The surface we set out to examine belonged to a bacterial VapC family toxin, part of a type II toxin-antitoxin system. It was a patch of helices and neighbouring loops, mixing charged, polar and hydrophobic side chains, and the binder covering it was a 124-residue nanobody.

The target sequence: MMIADTSALMAVLMDEPEGSSLHNAMVRDGTVLVSTGTAVELMIVALGKDDAVYQSAVQLLGKSFIRLTPLDETQMRAAVKAYQRFGKGRHPASLNFGDTFAYALATTRRLPLLFKGDDFVQTDIVPVV

The starting nanobody: QVQLVESGGGLVQAGDSLTLSCAASGRTYIIKQMGWFRQHPGKEREFVASISRKSGSTYYADSVKGRFTISRDDVKNMVYLQMNSLKPEDTAVYYCAADLVLLSEGLADDVDYWGQGTQVTVSS

Predicted starting complex, target first:
């Protein structure tokens, strides 16, 4: 089981060079948790692209290996603590608003996080790759 | 809405070649990948090959690597499967598939659009 961040999901949707390997990692694992906060961010970013990207985002979140996980009060509090510790303007990791949902879910569930780029490298997150 | 129509199936001898074709129509601009699955008698559909619409990247099941080649014609919205060195084990119903995300092993239940299928029979 793993958690997926918006950066990994967008890489798949935009057919970025990393997209195929990130998608294959999720499929091989078979159970990928996505915070509903991450899902909102993903869908809003996809709306900003075009109709094809938006339709792809809808289908991706409905795939059999994706498990949408509710952003509840526990996750909300963990997201705020993540920002206090690693947030933009507070720490070199520079987590933004959307990053906090993926971080909170990964740390509270003690699962590795699938992401692209440097967003979580300077945190205590356990990366999938 | 997307419709997929396969053609090119038939009866051939072991070692022969066949080319399958798939025509896509409708809202084809939403398709990110097209490809082929196959279903052996009494088995689930299994991944054969796919091609990305944007990048042209190709992916193959291990059982067909080096023998099968997937290609596309974006102007005609066509996808082709060139099947060389056919074996009796390749006998199956071959389905064209299209997906808004990705086609991969183990994802038959996640495929967005299917064709009706075309029979390929390889005699020994």
């Amino acid at each position: 089981m793993m958690i997926a961040d918006t950066s990994a999901l967008m890489a798949v949707l935009m057919d970025e060079p990393e997209g195929s390997s990130l998608h294959n990692a999720m499929v091989r694992d078979g159970t990928v948790l996505v915070s509903t906060g991450t899902a909102v961010e993903l869908m809003i970013v996809a709306l900003g692209k075009d109709d094809a990207v938006y339709q792809s985002a809808v289908q991706l979140l409905g795939k059999s290996f994706i498990r949408l996980t509710p952003l509840d009060e526990t996750q909300m509090r963990a997201a705020v603590k993540a920002y206090q510790r690693f947030g933009k303007g507070r720490h070199p990791a520079s987590l933004n608003f959307g990053d906090t949902f993926a971080y909170a879910l990964a740390t509270t569930r003690r699962l590795p996080l699938l992401f692209k780029g440097d967003d979580f490298v300077q945190t205590d997150i356990v990366p999938v790759v | 809405q997307v419709q997929l129509v396969e053609s090119g199936g038939g009866l051939v001898q072991a070692g022969d070649s066949l080319t399958l074709s798939c025509a896509a129509s409708g809202r084809t601009y939403i398709i990110k990948q097209m490809g082929w699955f196959r279903q052996h008698p009494g088995k689930e559909r299994e991944f054969v090959a796919s091609i990305s619409r944007k990048s042209g990247s190709t992916y193959y099941a291990d059982s067909v690597k080096g023998r099968f080649t997937i290609s596309r014609d974006d102007v005609k919205n066509m996808v082709y499967l060139q099947m060389n060195s056919l074996k009796p084990e390749d006998t199956a119903v071959y389905y064209c598939a299209a997906d808004l995300v990705l086609l991969s092993e183990g994802l038959a239940d996640d495929v967005d659009y299917w064709g009706q299928g075309t029979q390929v029979t390889v005699s020994s």

Every structure here was predicted, and every outcome was computed from the modelled interface rather than measured. Residues were numbered sequentially along each chain, without an antibody scheme. Each round made one mutation in the best binder so far, which I'll call the reference.

## Round 1: Ser52 to Arg

With the starting design as the reference, Ser52 to Arg kept predicted affinity near baseline. In CDR2, serine had hydrogen-bonded to the target's Asp15. Arginine made that a salt bridge and added a hydrogen bond to target Ser20. Perhaps the cost of ordering a long side chain cancelled the gain. Serine stayed.

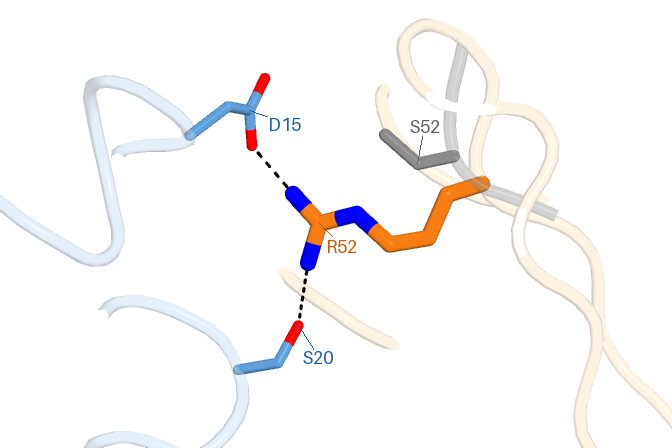
Ser52 to Arg is shown with the old side chain gray, the new one orange, and target Asp15 and Ser20 blue. Dashes in these pictures mark polar contacts in a single prediction; the text goes by what most predictions agree on, which may be fewer bonds.

## Round 2: Ser104 to Asp

For Ser104 to Asp, the affinity prediction pointed down. This CDR3 residue went from grazing the target's Asn24 to grazing its Val27, while binder Lys32 gained a salt bridge with target Asp15. Those contacts did not explain the loss, and the mutation was dropped.

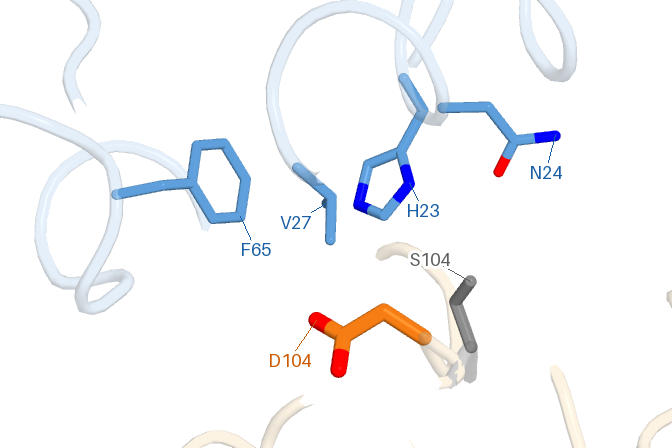
Ser104 to Asp appears beside target Asn24 and Val27.

## Round 3: Asp110 to Tyr

Predicted affinity after Asp110 to Tyr stood far below that of the reference. This CDR3 aspartate had rested against target Lys63 and Ser64, hydrogen-bonding to both. The variant could not be placed reliably, but a bulky ring probably could not reproduce that compact polar network. Aspartate stayed.

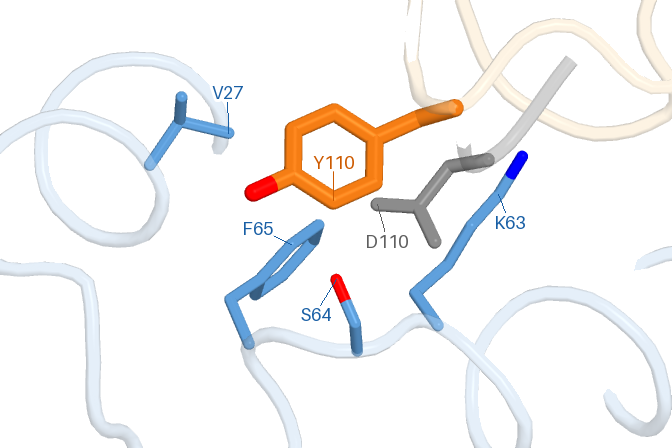
Asp110 to Tyr is drawn with target Lys63, Ser64 and Phe65.

## Round 4: Leu102 to Arg

The Leu102 to Arg form was predicted to grip the target more tightly. In CDR3, leucine had leaned on target His23. Arginine kept that contact, reached target Ser20 and formed a salt bridge with target Asp15. Its long stem apparently supplied the packing while its positive tip met the acid.

Elsewhere, binder Tyr29 settled against target Asp51, and binder Tyr59 lost its hydrogen bond to target Ser20. This design became the reference.

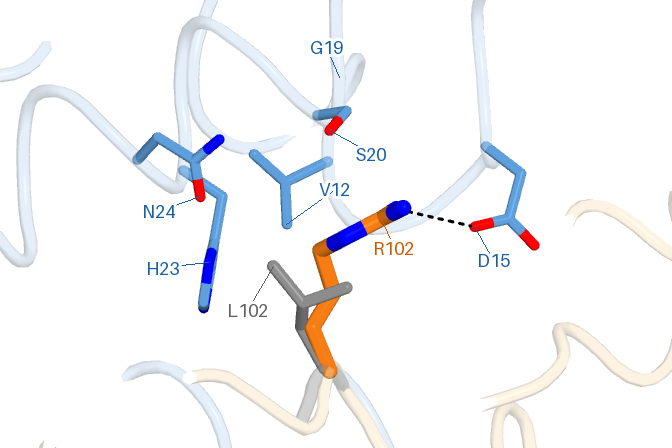
Leu102 to Arg is shown among target Asp15, Ser20 and His23.

## Round 5: Ser52 to Arg, alongside Arg102

In the prediction, the Ser52 to Arg variant seemed to bind about as strongly as the new reference. Serine now had no steady partner, and arginine again formed a salt bridge with target Asp15. With binder Arg102 already there, another positive charge may have added little, though it had not helped earlier either. Serine stayed.

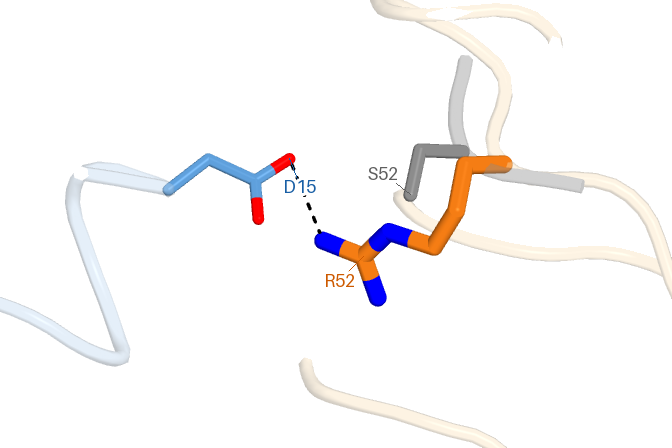
Ser52 to Arg appears with target Asp15.

## Round 6: Glu105 to Trp

The Glu105 to Trp variant showed poorer predicted binding and was set aside. The CDR3 glutamate had only brushed target Val27, whereas tryptophan lay against it. Added hydrophobic contact often helps, so the contacts left this result unexplained.

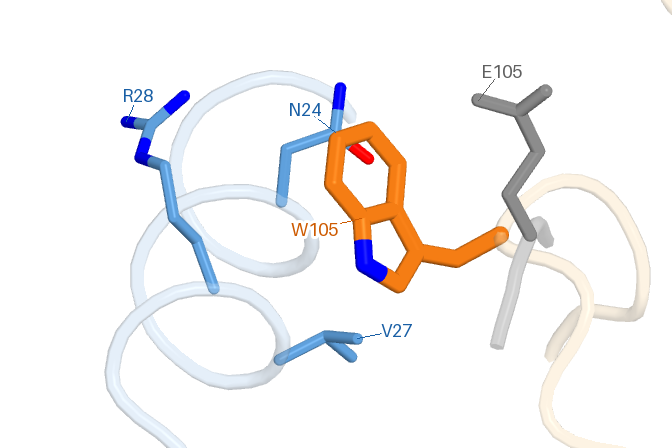
Glu105 to Trp is drawn near target Asn24, Val27 and Arg28.

## Round 7: Leu100 to Val

Against the reference, Leu100 to Val sharply lowered predicted affinity. This CDR3 leucine had nestled against target Gln55 and Gln59, its backbone hydrogen-bonded to target Ser56. No dependable binding arrangement emerged for valine. Being shorter and branched closer to the backbone, it may have disturbed both kinds of contact. Leucine was retained.

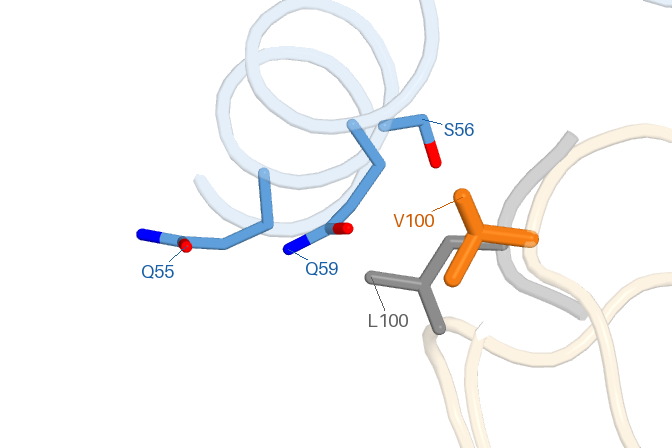
Leu100 to Val is shown with target Gln55, Ser56 and Gln59.

## Round 8: Arg102 to Val

For Arg102 to Val, the affinity prediction came back steeply down. Valine still touched the target's His23 but gave up its Ser20 and the salt bridge to its Asp15. Binder Tyr29 also lost its packing against target Asp51.

Binder Ser52, Lys54 and Ser55 picked up contacts with target Asp15, apparently without compensating. As with leucine, a shorter, uncharged side chain seemed to do only part of the job, and arginine stayed.

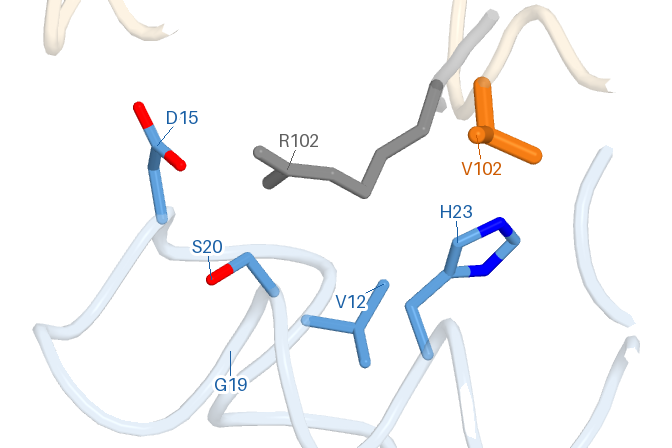
Arg102 to Val appears among target Asp15, Ser20 and His23.

## Round 9: Leu107 to Thr

Computed affinity after Leu107 to Thr stood above that of the reference. In CDR3, leucine had contacted target Val27 and Phe65, and threonine kept only Val27. A smaller, more polar residue may have suited this spot, though the contacts alone did not explain the gain. The new reference carried both Arg102 and Thr107.

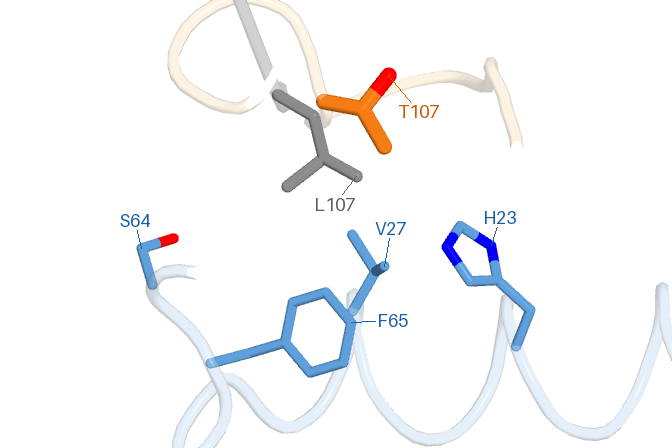
Leu107 to Thr is drawn beside target Val27 and Phe65.

## Round 10: Glu105 to Gly

The Glu105 to Gly form was expected to grip the target far less tightly. Glutamate had scarcely reached target Val27, yet the variant could not be positioned with confidence. Since tryptophan had also done worse, glutamate may have helped maintain the shape of CDR3. It was kept.

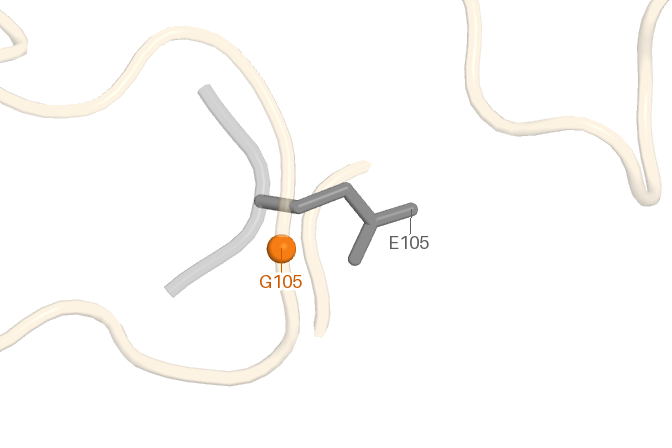
Glu105 to Gly is laid onto the earlier design's pose, with no target residue close enough to draw.

## Round 11: Val101 to Leu

As modelled, the Val101 to Leu variant seemed to bind far less strongly than the reference. This CDR3 valine had fitted against target Gln59, Leu60 and Lys63. Leucine is also hydrophobic, but longer, and it left the complex uncertain. The site probably had little spare room, and valine stayed.

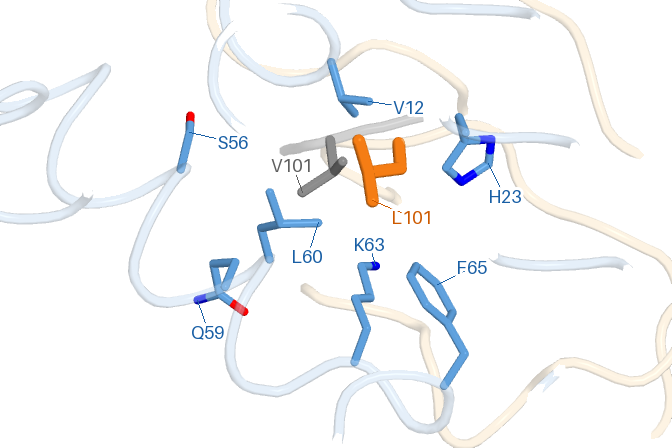
Val101 to Leu is shown with target Gln59, Leu60 and Lys63.

## Round 12: Gly106 to Arg

The Gly106 to Arg variant showed poorer computed binding. The CDR3 glycine had skimmed target Val27. Arginine pressed against target Val27 and Arg28, bringing two positive charges together, and binder Arg102 lost its salt bridge with target Asp15. Either effect could have outweighed the added packing. Glycine remained.

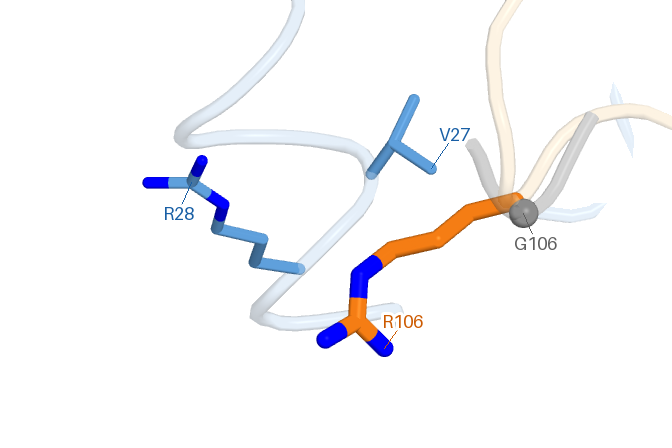
Gly106 to Arg appears beside target Val27 and Arg28.

## Round 13: Asp112 to Asn

With the reference as the baseline, Asp112 to Asn lowered predicted affinity. This CDR3 aspartate had touched target Gln59 and formed a salt bridge with target Lys63. Asparagine, similar in size but neutral, made only a hydrogen bond to that glutamine. The charge therefore seemed to matter, and aspartate was kept.

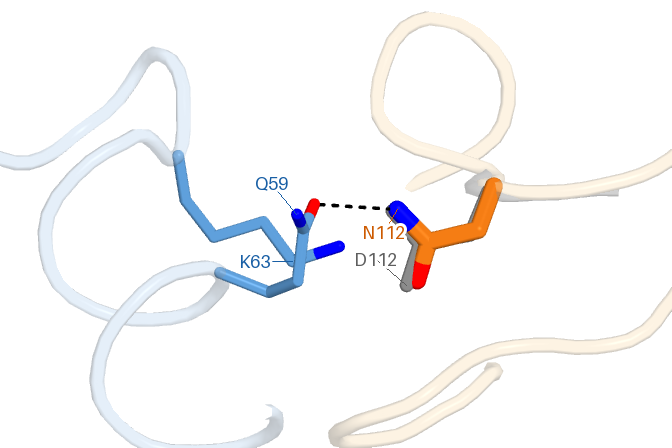
Asp112 to Asn is drawn with target Gln59 and Lys63.

## Round 14: Asp99 to Gly

For Asp99 to Gly, the affinity prediction pointed sharply down. This CDR3 aspartate had also formed a salt bridge with target Lys63. Glycine removed the charge and may have loosened the loop, but no trustworthy structure emerged to show what changed. The reference was unaltered.

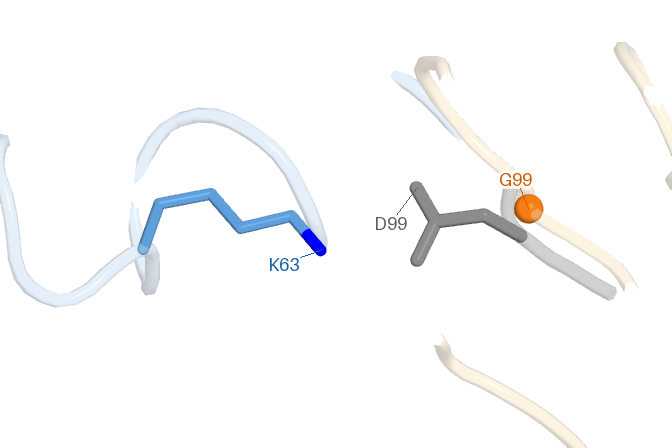
Asp99 to Gly is shown beside target Lys63.

## Round 15: Ser104 to Phe

Predicted affinity after Ser104 to Phe stood far below that of the reference. Serine had lightly touched target His23 and Asn24. Phenylalanine lay against the latter, while binder Ser55 lost its hydrogen bond to target Asp15. Taken with the aspartate result, this suggested that the position preferred a small side chain. Serine stayed.

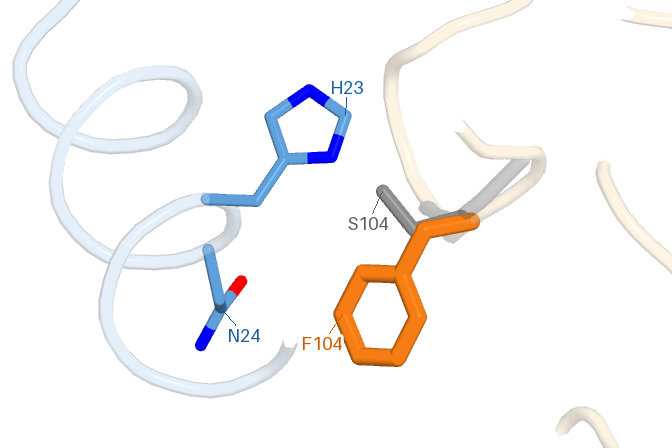
Ser104 to Phe appears with target His23 and Asn24.

## What the predictions favored

The best design overall carried Leu102 to Arg and Leu107 to Thr. Its predicted binding was far better than that of the starting design, and its interface was modelled with confidence.

The final nanobody: QVQLVESGGGLVQAGDSLTLSCAASGRTYIIKQMGWFRQHPGKEREFVASISRKSGSTYYADSVKGRFTISRDDVKNMVYLQMNSLKPEDTAVYYCAADLVRLSEGTADDVDYWGQGTQVTVSS

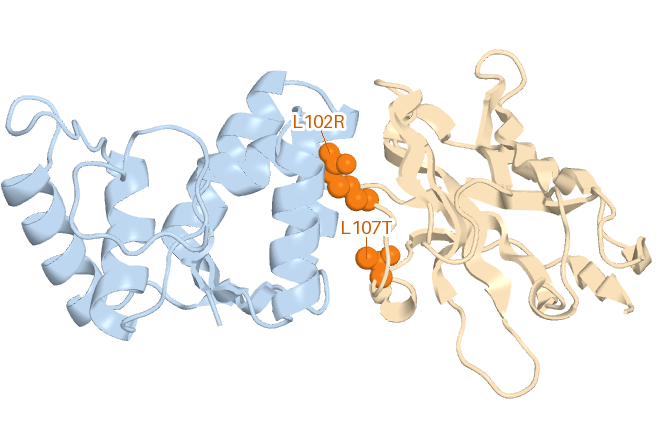
The whole final complex is shown with the target pale blue, the binder pale orange, and the mutated side chains, Arg102 and Thr107, as orange spheres.

The predictions favored an interface carried mostly by CDR3. Around target Lys63 and Ser64, they preferred the binder's aspartates: Asp99 and Asp112 for salt bridges, and Asp110 for hydrogen bonds. Along the target helix bearing Gln55, Gln59 and Leu60, they preferred the particular hydrophobic shapes of binder Leu100 and Val101.

At binder position 102, they favored a long, positive side chain spanning target His23 and Asp15, and at 107, threonine over leucine against target Val27. Binder Arg27 and Tyr29 also engaged target Asp51, and binder Lys32, Ser55 and Tyr59 met target Leu13, Asp15 and Ser20 respectively, though none of these positions was mutated.

The predictions argued against removing the CDR3 acids, resizing binder Leu100 or Val101, enlarging binder Ser104, or placing a positive charge beside target Arg28. At binder positions 104 to 106, bulkier side chains made more contact, yet the predictions each time favored the original, lighter touch.